The target is a DUF4189 domain-containing protein from Hyphomicrobium sp., shown here in whole or in part: MGHAQSLLPAKEAGARYGQALGAIEICIGSKLTAKAEELKSTYSDSNAETFTTEAAKVFQAWAAVKNCNRAKDPNQCKIIMDKSCTAAFAEIGPTGTAYPGLLEPPQNERDPASQSP

The starting design is a 63-residue minibinder: MFKGFAKAIMGFLEQVRAETDDPEIRRELDRYLEQMSRYYENGDDDEEFIEIVHAVLRLILRA

Structure prediction before any mutation:
Amino acid sequence: MGHAQSLLPAKEAGARYGQALGAIEICIGSKLTAKAEELKSTYSDSNAETFTTEAAKVFQAWAAVKNCNRAKDPNQCKIIMDKSCTAAFAEIGPTGTAYPGLLEPPQNERDPASQSP
Amino acid sequence: MFKGFAKAIMGFLEQVRAETDDPEIRRELDRYLEQMSRYYENGDDDEEFIEIVHAVLRLILRA
């Protein structure tokens, strides 16, 4: 049973890739990393199908969070989006506990000390 | 009030449940579907709804 940066089962890797894709829809300014693209390219044949199917499912769920923007309470929508974004970074961000390095935070707004020159 | 969003999530969860064969995950999906349905009908606790949404997002990663 793979963990962290080891070769994950295709379904598990697909879930994390889909989570990253969904997170860039709700975490303004965040981006996929090269590590995420490398992860996608790891799987072939039936494993690629499993990866893609799982990624689409998880992406649909995580990206759907921004549909809360159609709610009548925009403050509650921001709470949902912020919490979902924080969870994604906790799991797949630079120090993520599930698969670190799939998601890159927005620059300048989160850490002025780490912004470009 | 998130009634439209809750209904959309319920439809998605029913689809995932139909495709998932892990009995423990199916049981968890049933529990969240029941919670979402009660919110849809009586939706007066938006904080509880937010927690259900995040629990659902985490469950989908395993389903």
């Amino acid at each position: 049973m793979g963990h962290a940066q080891s070769l994950l089962p295709a379904k598990e890797a697909g879930a994390r890739y889909g989570q990253a894709l969904g997170a860039i829809e709700i975490c303004i300014g965040s981006k996929l990393t090269a590590k995420a693209e490398e992860l996608k390219s790891t799987y072939s044949d039936s494993n690629a199908e499993t990866f893609t199917t799982e990624a689409a499912k998880v992406f649909q769920a995580w990206a759907a969070v921004k549909n809360c923007n159609r709610a009548k309470d925009p403050n509650q929508c921001k709470i949902i989006m912020d919490k979902s974004c924080t969870a994604a970074f906790a799991e797949i961000g630079p120090t993520g506990t599930a698969y670190p390095g799939l998601l890159e935070p927005p620059q300048n707004e989160r850490d002025p000390a780490s912004q470009s020159p | 009030m998130f009634k439209g969003f809750a209904k959309a999530i319920m439809g998605f969860l029913e689809q995932v449940r139909a495709e998932t064969d892990d009995p423990e995950i199916r049981r968890e999906l049933d529990r969240y579907l029941e919670q979402m349905s009660r919110y849809y009908e009586n939706g007066d606790d938006d904080e509880e709804f937010i927690e259900i949404v995040h629990a659902v997002l985490r469950l989908i990663l395993r389903a």

The site is largely helical. From the binder's first helix, Phe2 and Phe5 lie around the target's Cys68, and Phe12 meets the target's Lys57, Gln60 and Ala61. From its third helix, Leu57 rests on the target's Ala61, Trp62 and Val65, while Glu51 and Arg58 form salt bridges with the target's Lys83 and Glu91.

Every structure and outcome here is computed, and none has been checked by experiment. Each candidate is made from the best design so far, called the template, and compared with it.

## Candidate 1: position 61

What does L61I do near the end of the third helix? It is predicted to stabilize the complex and enters the template. Leucine touches the target's Ala15, Gln19 and Val58, whereas isoleucine keeps Gln19 and meets Arg16 and Trp62. The binder's Ile60 also gains a backbone hydrogen bond with the target's Lys57. Since the two side chains are equally large, branching closer to the backbone probably gives a better fit.

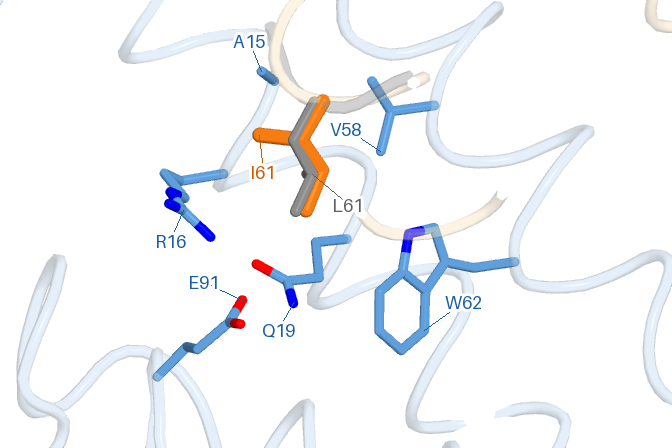
L61I near target Arg16, Gln19 and Trp62, with the old side chain gray, the new one orange and target residues blue. The close-ups each come from a single predicted structure, whose polar contacts are dashed; the discussion ignores those that don't recur across predictions.

## Candidate 2: position 57

How does L57F fare in the third helix? It scores far below the template, with no reliable binding mode predicted. The binder's Leu57 nestles against the target's Ala61, Trp62 and Val65 and has a backbone hydrogen bond with Trp62. A rigid, flat ring may not fit that space.

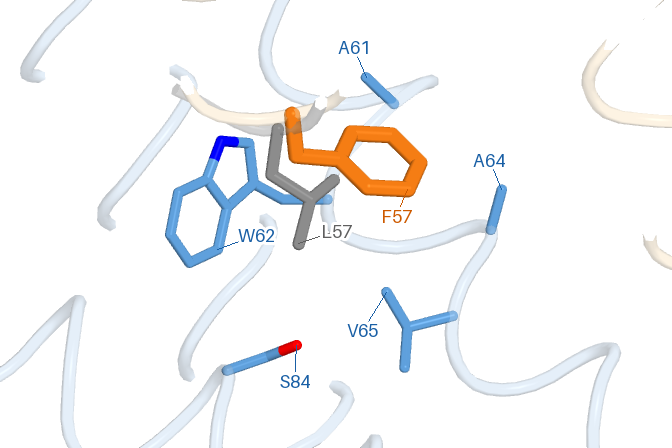
L57F laid onto the template's pose, with target Ala61, Trp62 and Val65.

## Candidate 3: position 57

And what of L57Y? It too comes out far behind in the prediction, and its placement is uncertain. Tyrosine brings a ring and a hydroxyl to the mostly nonpolar surface of target Ala61, Trp62 and Val65. Phenylalanine fares badly without that hydroxyl, so polarity is unlikely to be the whole explanation.

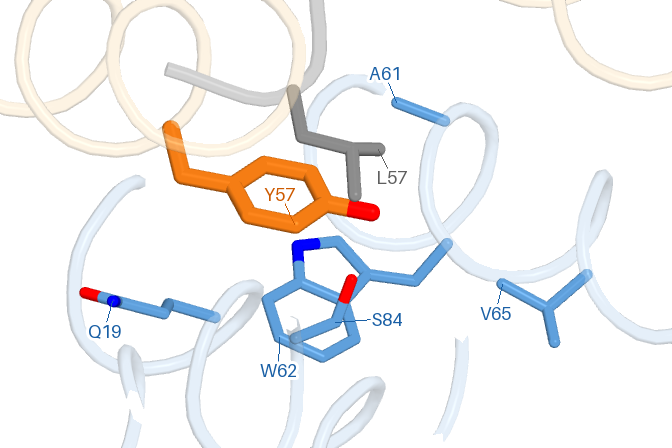
L57Y beside target Ala61, Trp62 and Val65.

## Candidate 4: positions 51 and 54

What follows from E51V/H54F, both in the third helix? The pair is predicted to diminish binding sharply, leaving no dependable model of the complex. In the template, Glu51 pairs with the target's Lys83, and His54 touches the target's Lys83 and Ala87. Valine cannot make the salt bridge, and phenylalanine adds bulk nearby; either could be responsible.

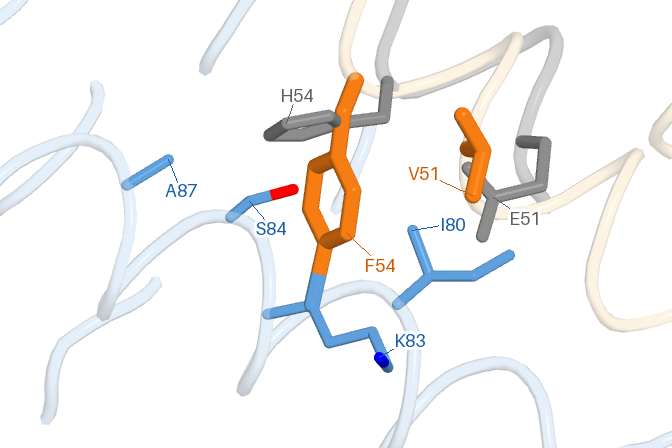
E51V/H54F near target Lys83, Ser84 and Ala87.

## Candidate 5: position 57

Where does L57A land? It is greatly inferior by the score and has no convincing docked position. A lone methyl group probably leaves a gap where leucine meets the target's Ala61, Trp62 and Val65. Shrinking this side chain is apparently no better tolerated than enlarging it.

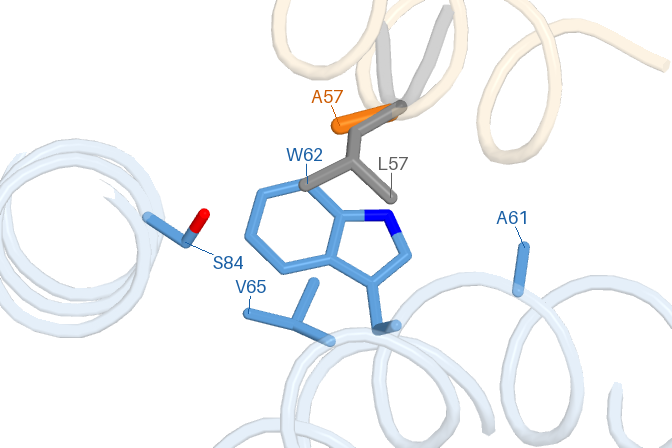
L57A placed on the template's pose, facing target Ala61, Trp62 and Val65.

## Candidate 6: position 12

What is the effect of F12Y in the first helix? It is predicted to destabilize the complex severely, and no trustworthy arrangement emerges. The binder's Phe12 lies against the target's Gln60 and Ala61. Tyrosine adds only a hydroxyl, which may crowd the site or be buried without a partner.

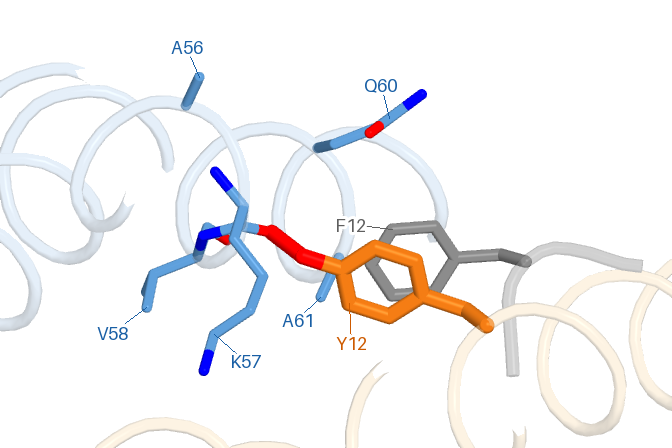
F12Y near target Lys57, Gln60 and Ala61.

## Candidate 7: positions 5, 49 and 57

How does F5L/F49Y/L57I compare? It scores far below the template and cannot be placed with confidence. Three contact points change together: binder Phe5 on target Val65, Asn67 and Cys68, binder Phe49 on target Ile80, and binder Leu57 beside target Trp62. The sensitivity of position 57 makes L57I a suspect, but this candidate cannot single it out.

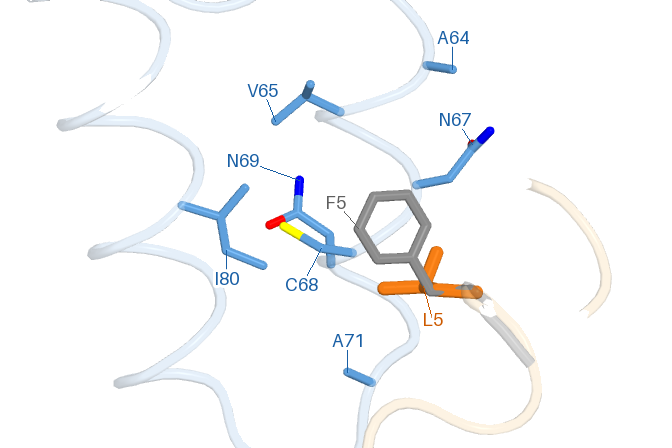
F5L overlaid on the template's pose, with target Val65, Asn67 and Cys68.

## Candidate 8: position 57

What happens with L57M? It comes out far behind in the prediction, again without a credible docking. Methionine is nonpolar and close to leucine in volume, but longer and unbranched. The target's Ala61, Trp62 and Val65 therefore seem to call for leucine's forked shape as well as its oily character.

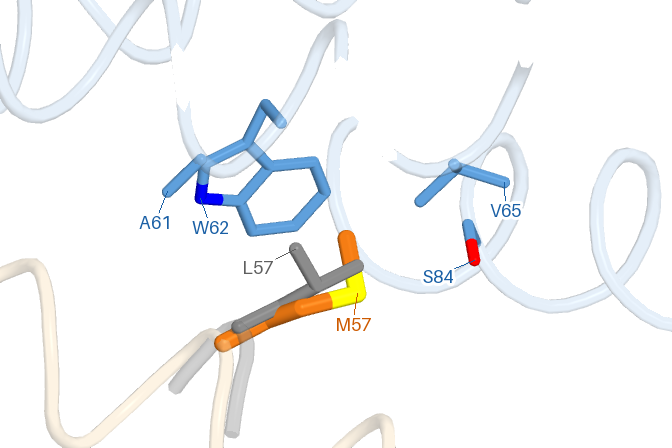
L57M among target Ala61, Trp62 and Val65.

## Candidate 9: position 46

What does D46V do early in the third helix? It is inferior by the score. The binder's Asp46 touches the target's Gln76 and sits near the like-charged target Asp73. Valine removes that repulsion and keeps the Gln76 contact, but the binder shifts. Its Phe2 loses target Ala71, its Phe5 loses target Asn67, and its Ile60 loses the hydrogen bond to target Lys57. These losses may outweigh any electrostatic relief.

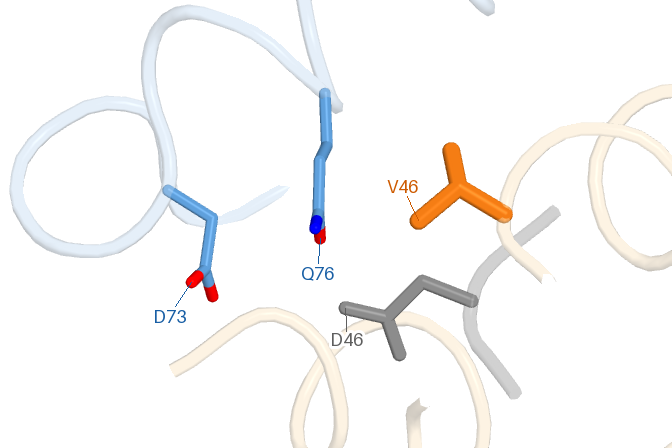
D46V beside target Asp73 and Gln76.

## Candidate 10: position 12

How does F12I turn out? It is predicted to boost binding and is carried forward. Isoleucine keeps the target's Ala61 but gives up Gln60. Elsewhere, binder Ile50 gains target Lys83, while binder Phe5 loses target Asn67 and binder Ile60 loses its hydrogen bond to target Lys57. The contacts alone do not explain the gain, though together with F12Y it suggests that a compact nonpolar side chain suits this spot.

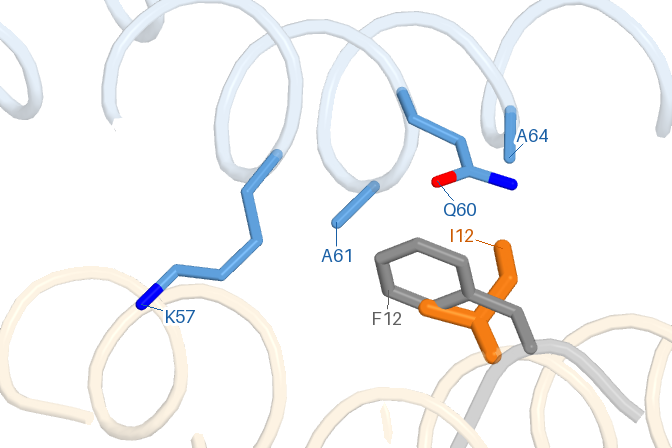
F12I near target Gln60 and Ala61.

## Candidate 11: positions 2, 5 and 54

What comes of F2L/F5L/H54L? The trio scores above the template and replaces it. At binder position 2, contacts with target Cys68, Cys77 and Ile80 give way to packing and a backbone hydrogen bond with Asp73, while Gln76 is kept. Binder position 5 trades target Val65, Cys68 and Ile80 for Ala64. Binder position 54 keeps target Lys83 and swaps Ala87 for Ser84.

Smaller side chains may let the helices settle differently, although some interactions disappear, including the hydrogen bond from binder Leu57 to target Trp62. No single mutation can take the credit.

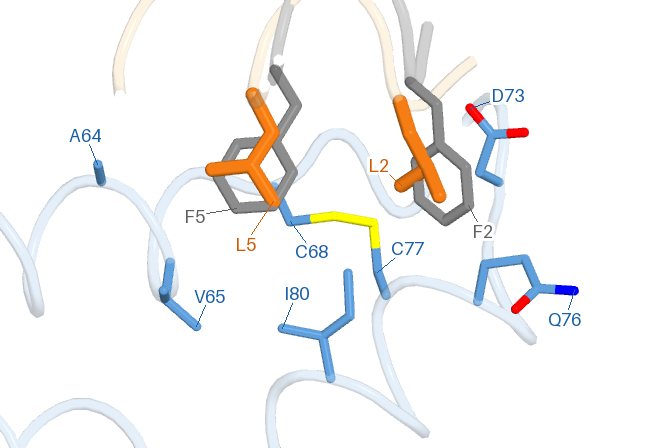
F2L/F5L with target Ala64, Cys68, Asp73 and Gln76.

## Candidate 12: positions 54 and 57

What about L54H/L57I? This pair comes out behind in the prediction. The restored histidine touches the target's Lys83 but loses Ser84. Isoleucine retains only the target's Trp62, letting go of Ala61 and Val65. Thinner packing at both positions probably contributes, in unknown shares.

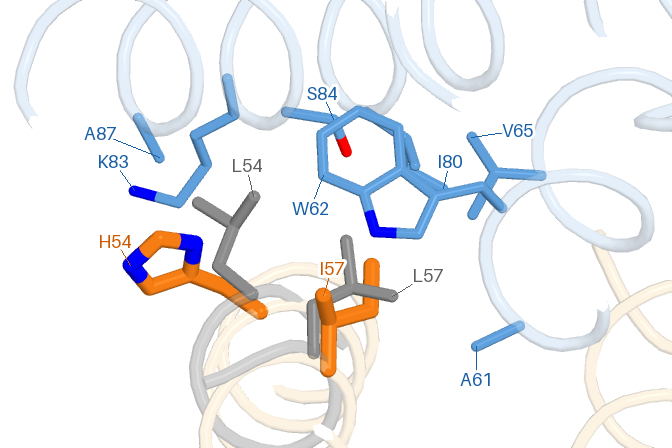
L54H/L57I near target Trp62, Val65, Lys83 and Ser84.

## Candidate 13: position 1

What does M1W do at the binder's amino terminus? It is predicted to diminish binding. Methionine has a backbone hydrogen bond with the target's Asp73, whereas tryptophan merely grazes the target's Ala71 and Lys72. The binder's Leu2 also loses its packing on target Asp73, amid mixed gains and losses elsewhere. The large ring seems to find little to rest on along this loop.

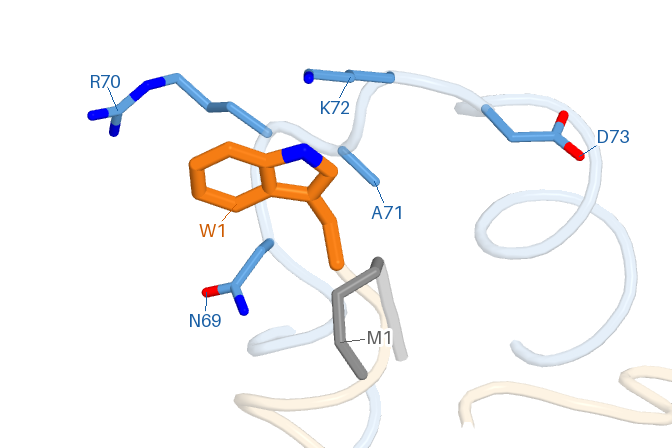
M1W by target Ala71, Lys72 and Asp73.

## Candidate 14: positions 60 and 61

How does the complex respond to I60F/I61S? It is predicted to be strongly destabilized, with no well-defined binding mode. In the template, binder Ile60 meets target Lys57 and Val58, and binder Ile61 meets target Arg16, Gln19 and Val58. The ring could crowd one position, and small, polar serine could underfill the other; their effects cannot be separated.

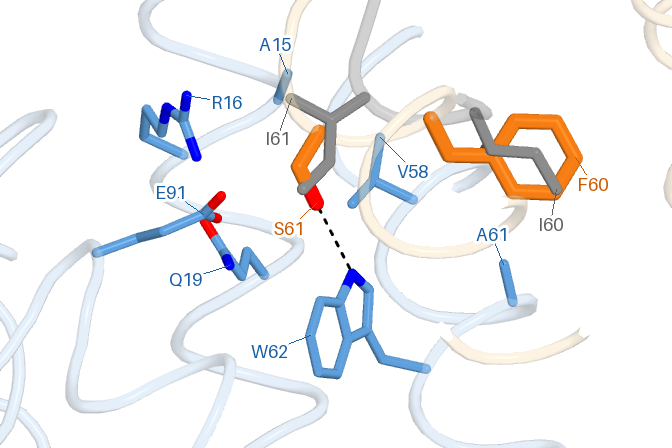
I60F/I61S near target Arg16, Gln19 and Val58.

## Candidate 15: positions 1 and 50

Where does M1S/I50T stand? It is superior by the score and becomes the template. Serine lacks methionine's hydrogen bond and only brushes the target's Asn67, Asn69 and Asp73. Threonine gives up the target's Ile79 but keeps Ile80 and adds a hydrogen bond to Gln76. The binder's Leu5 moves from target Ala64 onto Val65, Cys68 and Ile80.

Threonine's methyl and hydroxyl plausibly suit a spot where nonpolar and polar surfaces meet, though neither mutation is tested alone.

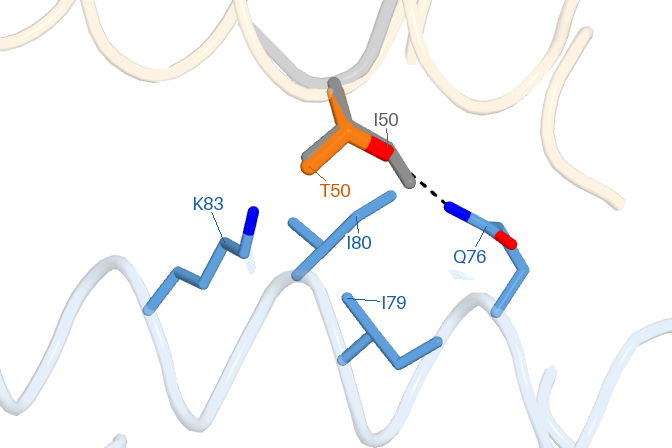
I50T beside target Gln76, Ile79 and Ile80.

## Candidate 16: positions 19, 21 and 34

What results from E19R/D21S/E34R? It scores about level with the template and is not adopted. These binder positions, in the first helix, the following loop and the second helix, have no lasting target contacts beforehand. Afterward, binder Arg19 just skims target Thr53, and binder Ile60 gains a backbone hydrogen bond with target Lys57. The sizeable charge change probably matters little because it lies mostly outside the interface.

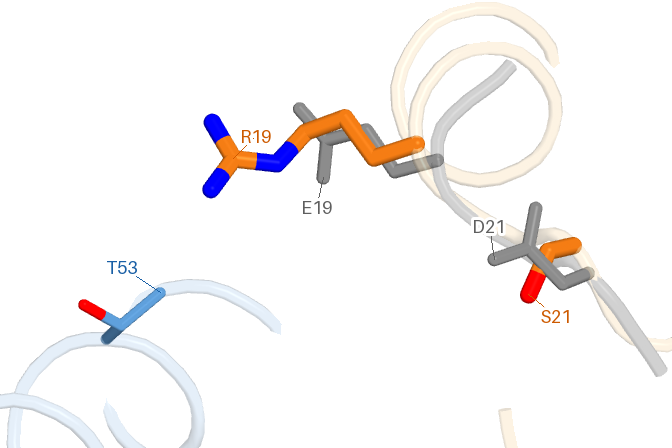
E19R/D21S with target Thr53.

## What the target wants

The best design is candidate 15, carrying M1S/F2L/F5L/F12I/I50T/H54L/L61I. It scores far above the start, and its interface is predicted with confidence: SLKGLAKAIMGILEQVRAETDDPEIRRELDRYLEQMSRYYENGDDDEEFTEIVLAVLRLIIRA

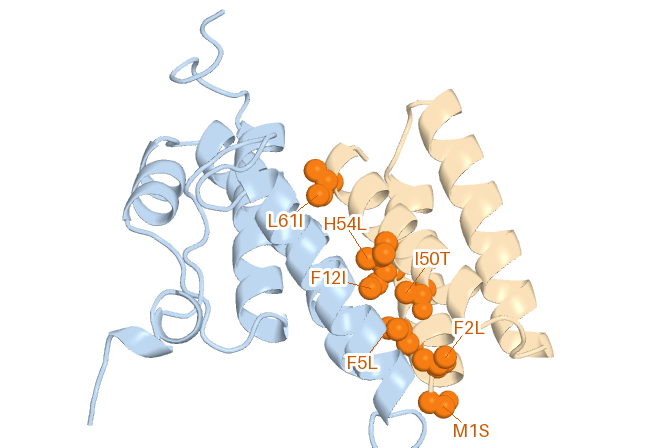
The final complex, with the target pale blue, the binder pale orange and side chains that differ from the start as orange spheres.

The predictions favor medium-sized, branched, nonpolar side chains on the binder's first and third helices. The clearest requirement is leucine at position 57, against target Ala61, Trp62 and Val65. Isoleucine is preferred at position 12, on target Ala61, and at position 61, by target Arg16, Gln19 and Trp62. Leucines at positions 2, 5 and 54 are favored as a set, and Ile60 stays against target Lys57, Val58 and Ala61.

Around this core, the favored design has a small residue at position 1, Thr50 hydrogen-bonded to target Gln76, and Glu51 paired with target Lys83. It also keeps Asp46, which outscores valine despite the nearby negative charge.

The predictions argue against every replacement tried for the binder's Leu57, and against tyrosine at position 12 and tryptophan at position 1. They also disfavor E51V/H54F and I60F/I61S as pairs. Shape appears to count for more on this surface than added hydrophobic bulk.